# An antibody Fv against a Bacillus DUF4467 protein

A tryptophan sits on a strand of this target, a DUF4467 domain-containing protein from Bacillus, next to a valine-rich loop. Nearby helices and strands add both nonpolar and charged side chains to the site.

Target sequence: MRRVLGCMVISAVALMSGCSNTYDKEIDKIISLESVKIKDAKKDIDKVERDKTCIKVYEDGRLIELNYKIRKGDSVSAYYKNIKGNYKWVVDSVAKATVNLEGKPVYQENNCE

Starting antibody: VH: EVQLVESGGGVVQPGRSLRLSCAASGFTFSDSPMHWVRQAPGKGLEWVAVILGKNSFTYYADSVKGRFTISRDNSKSTLYLQMNNLRAEDTAVYYCARETYTLTGPNGDYARYIAYWGQGTLVTVSS VL: QSVLTQPPSVSAAPGQKVTISCSGSSSNIENNDVSWYQQLPGTAPKLLIYDNDERPSGIPDRFSGSKSGTSATLGITGLQTGDEADYYCGTLDSFGRPGVFGGGTKLTVL

Modelled complex:
Amino acid sequence: MRRVLGCMVISAVALMSGCSNTYDKEIDKIISLESVKIKDAKKDIDKVERDKTCIKVYEDGRLIELNYKIRKGDSVSAYYKNIKGNYKWVVDSVAKATVNLEGKPVYQENNCE
Amino acid sequence: EVQLVESGGGVVQPGRSLRLSCAASGFTFSDSPMHWVRQAPGKGLEWVAVILGKNSFTYYADSVKGRFTISRDNSKSTLYLQMNNLRAEDTAVYYCARETYTLTGPNGDYARYIAYWGQGTLVTVSS
Amino acid sequence: QSVLTQPPSVSAAPGQKVTISCSGSSSNIENNDVSWYQQLPGTAPKLLIYDNDERPSGIPDRFSGSKSGTSATLGITGLQTGDEADYYCGTLDSFGRPGVFGGGTKLTVL
Repeated sequence: MRRVLGCMVISAVALMSGCSNTYDKEIDKIISLESVKIKDAKKDIDKVERDKTCIKVYEDGRLIELNYKIRKGDSVSAYYKNIKGNYKWVVDSVAKATVNLEGKPVYQENNCE
Repeated sequence: EVQLVESGGGVVQPGRSLRLSCAASGFTFSDSPMHWVRQAPGKGLEWVAVILGKNSFTYYADSVKGRFTISRDNSKSTLYLQMNNLRAEDTAVYYCARETYTLTGPNGDYARYIAYWGQGTLVTVSS
Repeated sequence: QSVLTQPPSVSAAPGQKVTISCSGSSSNIENNDVSWYQQLPGTAPKLLIYDNDERPSGIPDRFSGSKSGTSATLGITGLQTGDEADYYCGTLDSFGRPGVFGGGTKLTVL
């Protein structure tokens, strides 16, 4: 697992000025992977957009959850597990076995409520 | 014990439709991605379609896109394949197949594979 | 023609060893887990190997799998007449999209 430590909560903000969060690169990669996943599915969207996706990171990046809309009113939940430094899409039961999804994520972005 | 029982095969004319069913038991059906795989007489295995457990995303082989529809009814633990505009090359034994996974090692190595197959149902498309 | 290439047939005597190759590409074998399936005459396929080299419960250890680069190999030692079957390699796409199978290899035990 690789983590961008430059986004840690530290008073030396100048060292962190070029970093949006600790998981920024991982999230961008996972958004790209999810966009590839929906490419050939029966779909209402052509890609997954990060700024329209509720993103939750659990347990130091062990699992990342995406929630986004595809059709009017339809929501998709997708889970990506860090396996030997690479994020792979996993089914819900694997996500639940990996982390407590009802627990507090260590990082989240966009309105997840 | 996992059981998959296909039904609905038969002889139909080209251009007609047929609906296959697969009754599933012995596992949590709604969580499992489910597959259809076919085998023409004397030929190898050809993957046809998959439906994912959650969100029910579907994917198809190019040879059947636009003609076949995979679906599931989780309340009845049943997988379906609606086959429209059938062609002679669709003649095959159609297998219902369950995908499963394993988690291994301290970091939870994740492997996916088709683990269980039904007995198959024969579809013959001839005039 | 199949995306995954297998020899059409192999043969060996009882007690001998055979290997069955499965050649593909980076988009399938290299980047995805390889499974092997046994299909006895007149029956449905049965899982023989998953995750490149793992055996499900009930599969004897004379069946083995390996993967290197874009190729995978099924090994069978101590051949028995009951091993006479068709053998298929297969992969699943990382996202559950269309899987692919090799063309199959007919094993004859002479």

Every structure and outcome here reflects how a prediction model saw the interface, and none was measured in a laboratory. Antibody residues are marked VH or VL and numbered sequentially along each chain; unmarked residues belong to the target.

At the start, VH Leu52 lay against Trp89, while VH Pro33 and VH Tyr101 met Val91. VH Phe57 rested among Lys37, Ile38, Ala41 and Val76, and VH Tyr110 covered Ile83, Val90 and Val94. Each candidate was built from, and compared with, the best design so far, called the baseline.

## VH Asn55Ser + Phe57Arg + Tyr59Phe

Predicted affinity fell sharply, and the baseline stood. Originally, VH Asn55 and VH Tyr59 hydrogen-bonded to the backbones of Ser77 and Lys37, respectively, with VH Phe57 on a largely nonpolar patch. The candidate could not be placed reliably. Putting a charge on that patch, near Lys37, and removing the tyrosine hydroxyl were both plausible costs.

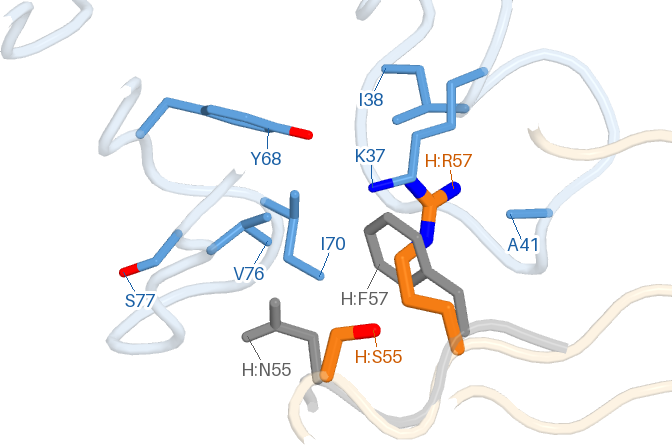
VH Phe57Arg + Asn55Ser laid onto the earlier pose near Lys37, Ile38, Val76 and Ser77, with old side chains gray, new ones orange and target residues blue. Here and below, any dashes link polar atoms that lie close in one sampled model; a bond that most other predictions lack is treated as absent in the text.

## VL Arg97Glu

The calculation disfavored this charge reversal, which was dropped. VL Arg97 had only grazed Val36, Lys37 and Asp40, and the candidate's pose was uncertain. Repulsion between the new glutamate and Asp40 is a reasonable inference.

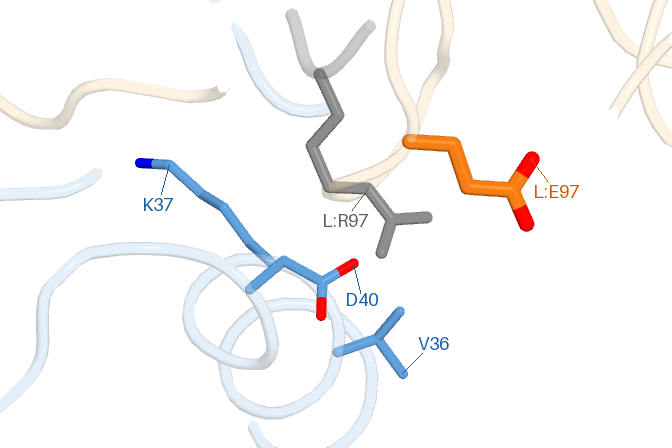
VL Arg97Glu overlaid on the earlier pose beside Val36, Lys37 and Asp40.

## VH Tyr101Gln

This candidate was expected to be a stronger binder and became the baseline. The tyrosine, in CDR-H3, had touched Val91 and Val94 and hydrogen-bonded to Ser93. Glutamine stayed against Val91 and bonded to its backbone. VH Asp31 took up a bond to Ser93, and VH Tyr110 gained one to the Trp89 backbone. The slimmer amide probably suited the exposed main chain and let its neighbors settle.

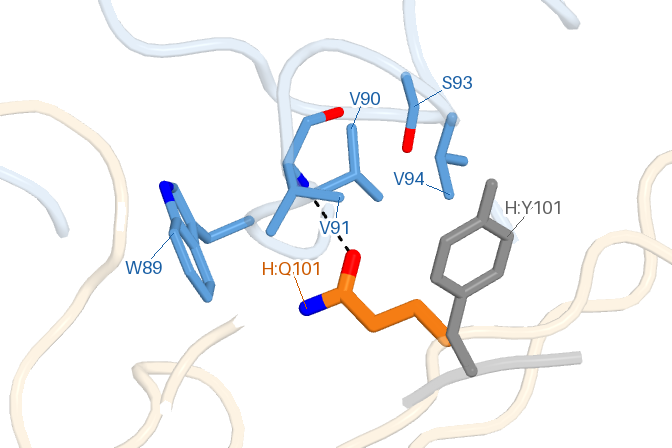
VH Tyr101Gln with Trp89, Val91, Ser93 and Val94.

## VH Phe57Val + Gln101Leu + Asp109Trp

A much weaker binder was predicted, and the candidate was set aside. No dependable pose emerged, so only the old contacts offer clues. Valine would cover less of the patch under VH Phe57, leucine lacks the amide of VH Gln101, and tryptophan cannot keep the salt bridge from VH Asp109 to Lys84.

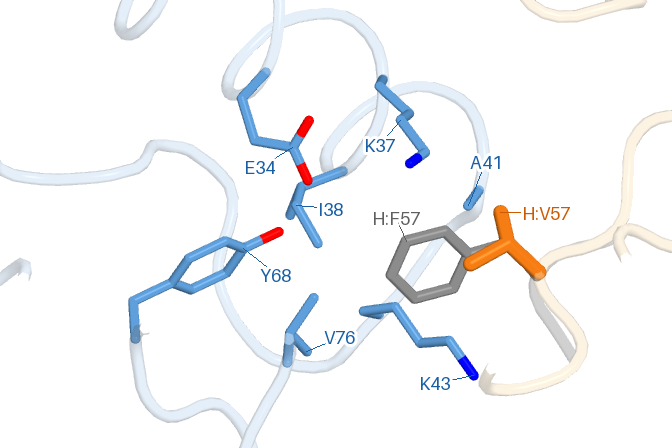
VH Phe57Val superimposed on the earlier pose among Lys37, Ile38, Ala41 and Val76.

## VH Asn55Tyr + Thr58Ala + Leu103Gly

Predicted affinity rose, and all three substitutions were carried forward. In CDR-H2, VH Tyr55 kept the Val76 contact, restored a Ser77 backbone bond that the asparagine no longer made, and bonded through its own backbone to Lys43. VH Ala58 remained peripheral. VH Gly103 traded leucine's contacts with Lys81 and Ala97 for a backbone bond to Lys81, while VH Thr104 took over at Ala97. The gain, which cannot be assigned to one substitution, came despite loss of the Lys84 salt bridge.

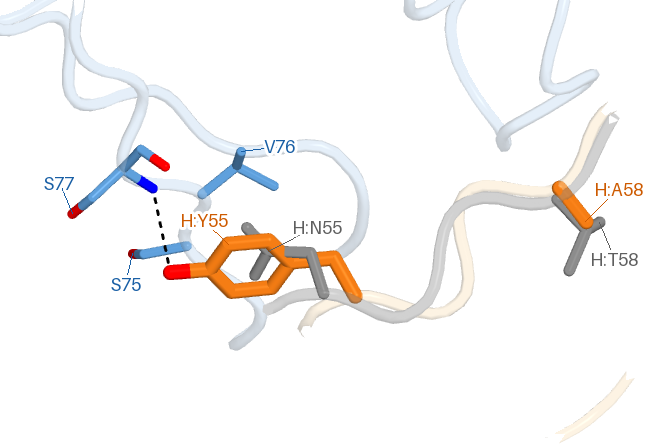
VH Asn55Tyr + Thr58Ala, shown with Ser75, Val76 and Ser77.

## VH Tyr55His + VH Phe57Tyr + VL Phe95Trp

The candidate was expected to bind more weakly and was not kept. VH His55 held Val76 but lost the bonds to Lys43 and Ser77. VH Tyr57 retained Ile38 and Ala41 but gave up Lys37, Lys43 and Val76, suggesting that an added hydroxyl fitted poorly there. VL Trp95 met the target's Leu33, as phenylalanine had.

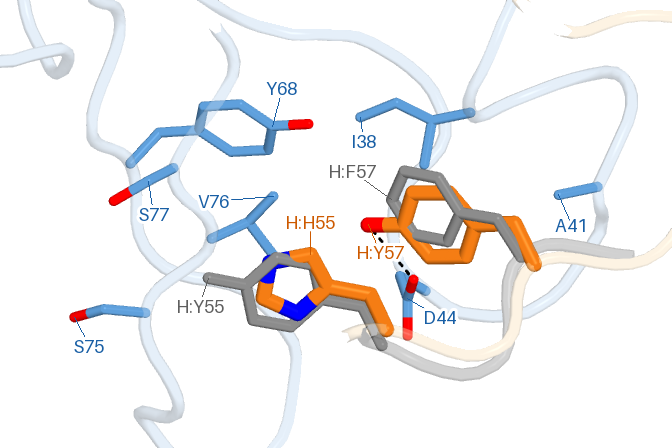
VH Phe57Tyr + Tyr55His near Ile38, Ala41, Val76 and Ser77.

## VH Asp31Pro + Tyr55Gln + Ser56Val

Strongly disfavored by the calculation, this set left the baseline unchanged. VH Asp31, in CDR-H1, had bonded to Ser93 and the backbones of Asp92 and Ser93. Proline, whose side chain cannot hydrogen-bond, merely skimmed that region. VH Gln55 lost Val76 and Ser77, and VH Val56 lost a backbone bond to Lys43. Two loops appeared to loosen together, although the Lys84 salt bridge returned.

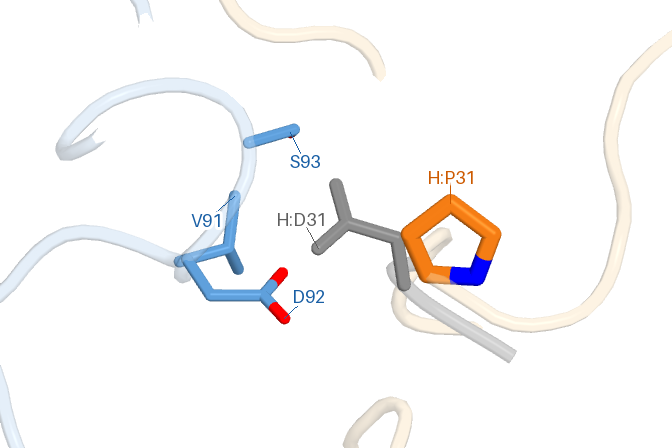
VH Asp31Pro beside Val91, Asp92 and Ser93.

## VH Phe57Ile + Gln101Phe + Tyr110Phe

Predicted affinity dropped steeply, so none was retained. Of the patch that VH Phe57 had covered, isoleucine reached only Val76. VH Phe101 and VH Phe110 both found Val94, but the backbone bonds to Val91 and Trp89 disappeared. Nonpolar contact may have been a poor exchange for the amide and hydroxyl.

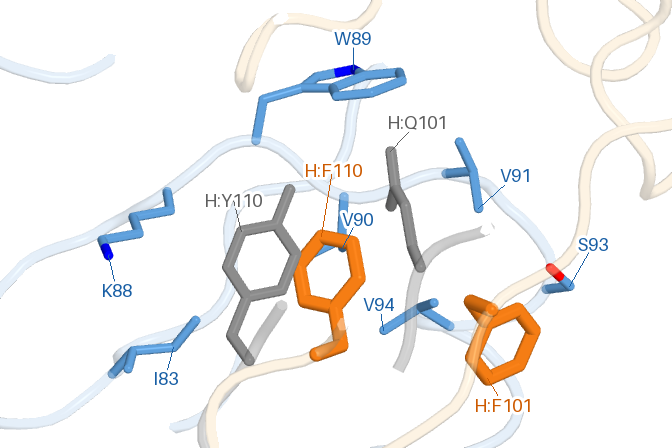
VH Tyr110Phe + Gln101Phe with Ile83, Trp89, Val90, Val91 and Val94.

## VH Ser56Ala

Predicted affinity was essentially unchanged, and the baseline kept its serine. A backbone hydrogen bond to Lys43 gave way to a glancing contact, which suggests that neither this bond nor the serine hydroxyl contributed much.

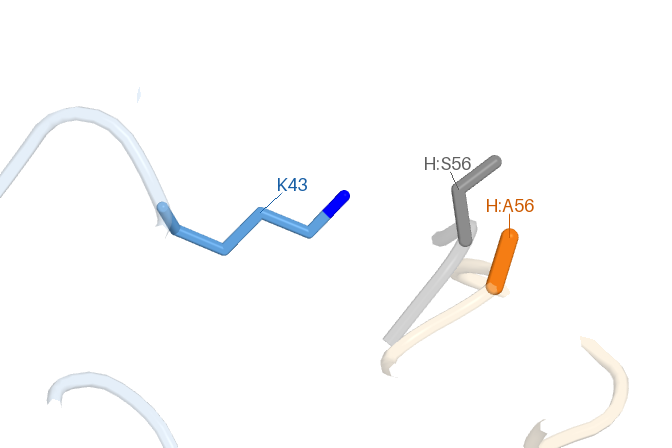
VH Ser56Ala next to Lys43.

## VH Pro33Leu + Gly53Pro + Asn107Asp

The calculation favored this candidate, making it the baseline. VH Leu33 kept proline's contact with Trp89 but left Val91, which VH Pro53 now met where glycine had made no lasting contact. VH Asn107 had only brushed Lys84, whereas aspartate formed a salt bridge with Arg62. VL Phe95 also gained Lys37 and Trp89. Fuller nonpolar coverage and the new charge pair may both have helped, but their shares were not separated.

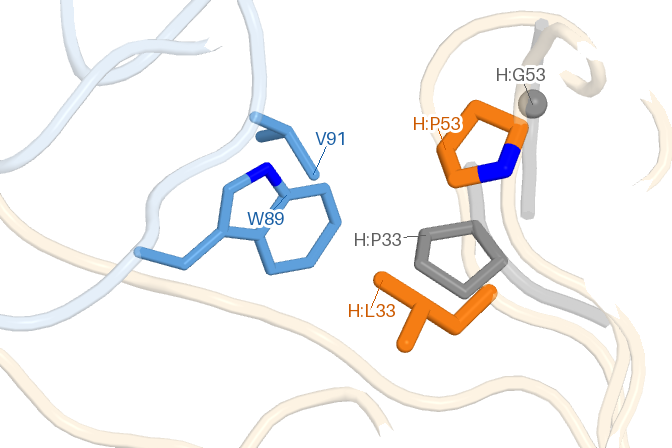
VH Pro33Leu + Gly53Pro against Trp89 and Val91.

## VH Tyr55Arg + VH Tyr110Leu + VL Phe95Asn

This combination was expected to be a far weaker binder and was discarded. VH Arg55 lost the Ser77 bond and brought positive charge close to Lys37. VH Leu110 preserved contact with Ile83, Lys88 and Val90 but not the bond to the Trp89 backbone. VL Asn95 scarcely reached Lys37 and Trp89, where the ring had rested. Any of these could have contributed.

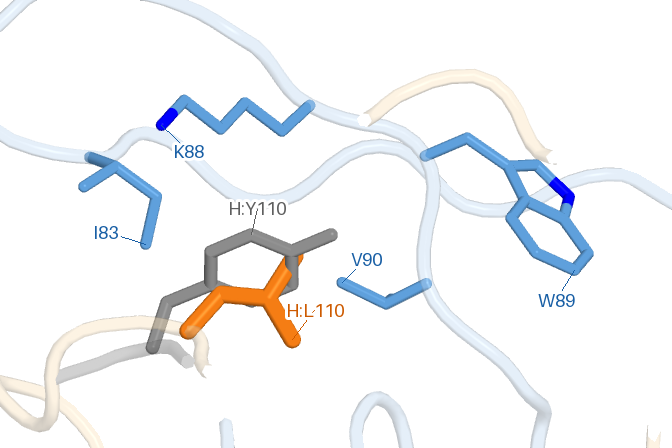
VH Tyr110Leu among Ile83, Lys88, Trp89 and Val90.

## VH Lys54Arg + Tyr55Gln + Thr102Leu

A large fall in predicted affinity left the baseline in place. VH Arg54 maintained the salt bridge to Asp92, and VH Leu102 lost only a faint contact with Val94. VH Gln55 stayed on Val76 but exchanged the Ser77 bond for a backbone bond to Lys43, while VH Asp31 lost its bonds to Ser93. These modest shifts only partly explain so large a fall.

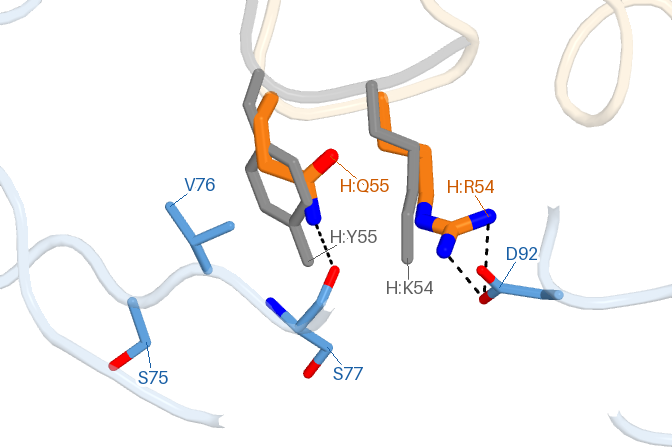
VH Tyr55Gln + Lys54Arg with Val76, Ser77 and Asp92.

## VH Pro53Ala + Gly108Lys + Asp109Glu

The calculation heavily disfavored these substitutions, and they were not adopted. VH Lys108 gained a backbone bond to Lys81, and VH Glu109 formed a salt bridge with Lys84. However, VH Ala53 no longer reached Val91, VH Gln101 left Val90, and VH Asp31 lost its Ser93 bonds. The gains apparently could not offset a looser fit along the valine-rich loop.

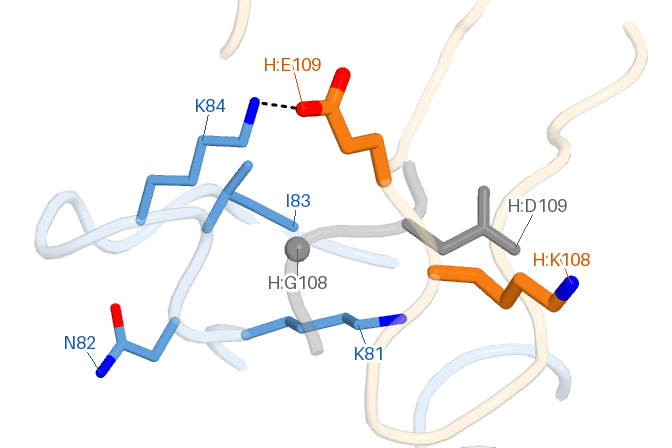
VH Asp109Glu + Gly108Lys near Lys81, Ile83 and Lys84.

## VH Tyr55Leu + Gly103Asn + Thr104Ile

Much weaker binding was predicted, and the baseline was retained. VH Leu55 kept Val76 and bonded through its backbone to Lys43, but lost Ser77. VH Asn103 lost glycine's bond to Lys81. Although VH Ile104 added contact with Val94, the bonds from VH Asp31 to Ser93 vanished again, perhaps because a bulkier CDR-H3 shifted the antibody.

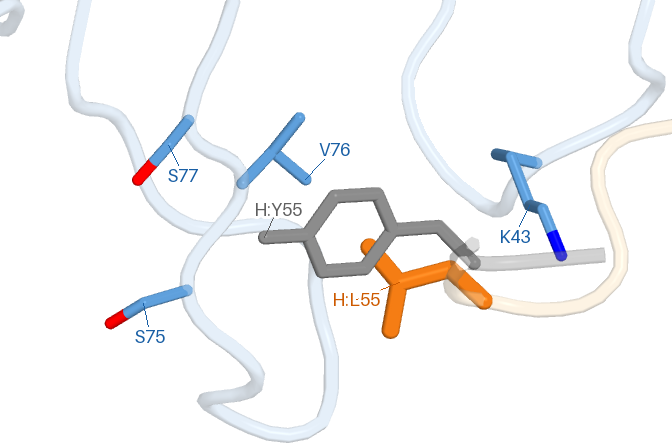
VH Tyr55Leu beside Lys43, Val76 and Ser77.

## The resulting design

The best design combined VH Pro33Leu + Gly53Pro + Asn55Tyr + Thr58Ala + Tyr101Gln + Leu103Gly + Asn107Asp. It was expected to be a far stronger binder than the start, and its interface was modelled with confidence.

Final antibody: VH: EVQLVESGGGVVQPGRSLRLSCAASGFTFSDSLMHWVRQAPGKGLEWVAVILPKYSFAYYADSVKGRFTISRDNSKSTLYLQMNNLRAEDTAVYYCARETQTGTGPDGDYARYIAYWGQGTLVTVSS VL: QSVLTQPPSVSAAPGQKVTISCSGSSSNIENNDVSWYQQLPGTAPKLLIYDNDERPSGIPDRFSGSKSGTSATLGITGLQTGDEADYYCGTLDSFGRPGVFGGGTKLTVL

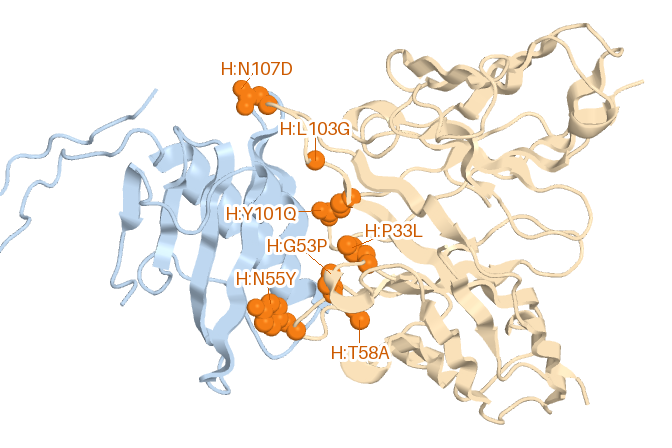
The final complex, with the target pale blue, the antibody pale orange and side chains that differ from the start as orange spheres.

## What this target wants

The predictions favor nonpolar contact paired with hydrogen bonds to the target's backbone. VH Gln101 at Val91 is the clearest case, being the only gain isolated by a single substitution. VH Tyr55 at Val76 and Ser77, and VH Tyr110 at Trp89 and Val90, follow the same pattern.

With less certainty, since they were varied in groups, the predictions also favor phenylalanine at VH 57 for the patch around Ile38, leucine at VH 33 and proline at VH 53 over Trp89 and Val91, and glycine at VH 103. The favored design pairs VH Asp31 with Ser93, VH Lys54 with Asp92, VH Asp107 with Arg62, and VL Arg97 with Asp40.

The calculations argue against an acid at VL 97, against replacing VH Tyr55 or VH Phe57, and against purely nonpolar side chains at VH 101 or VH 110. They also disfavor gaining contact with Lys84 or Val94 at the expense of the hydrogen bonds along Trp89 to Ser93.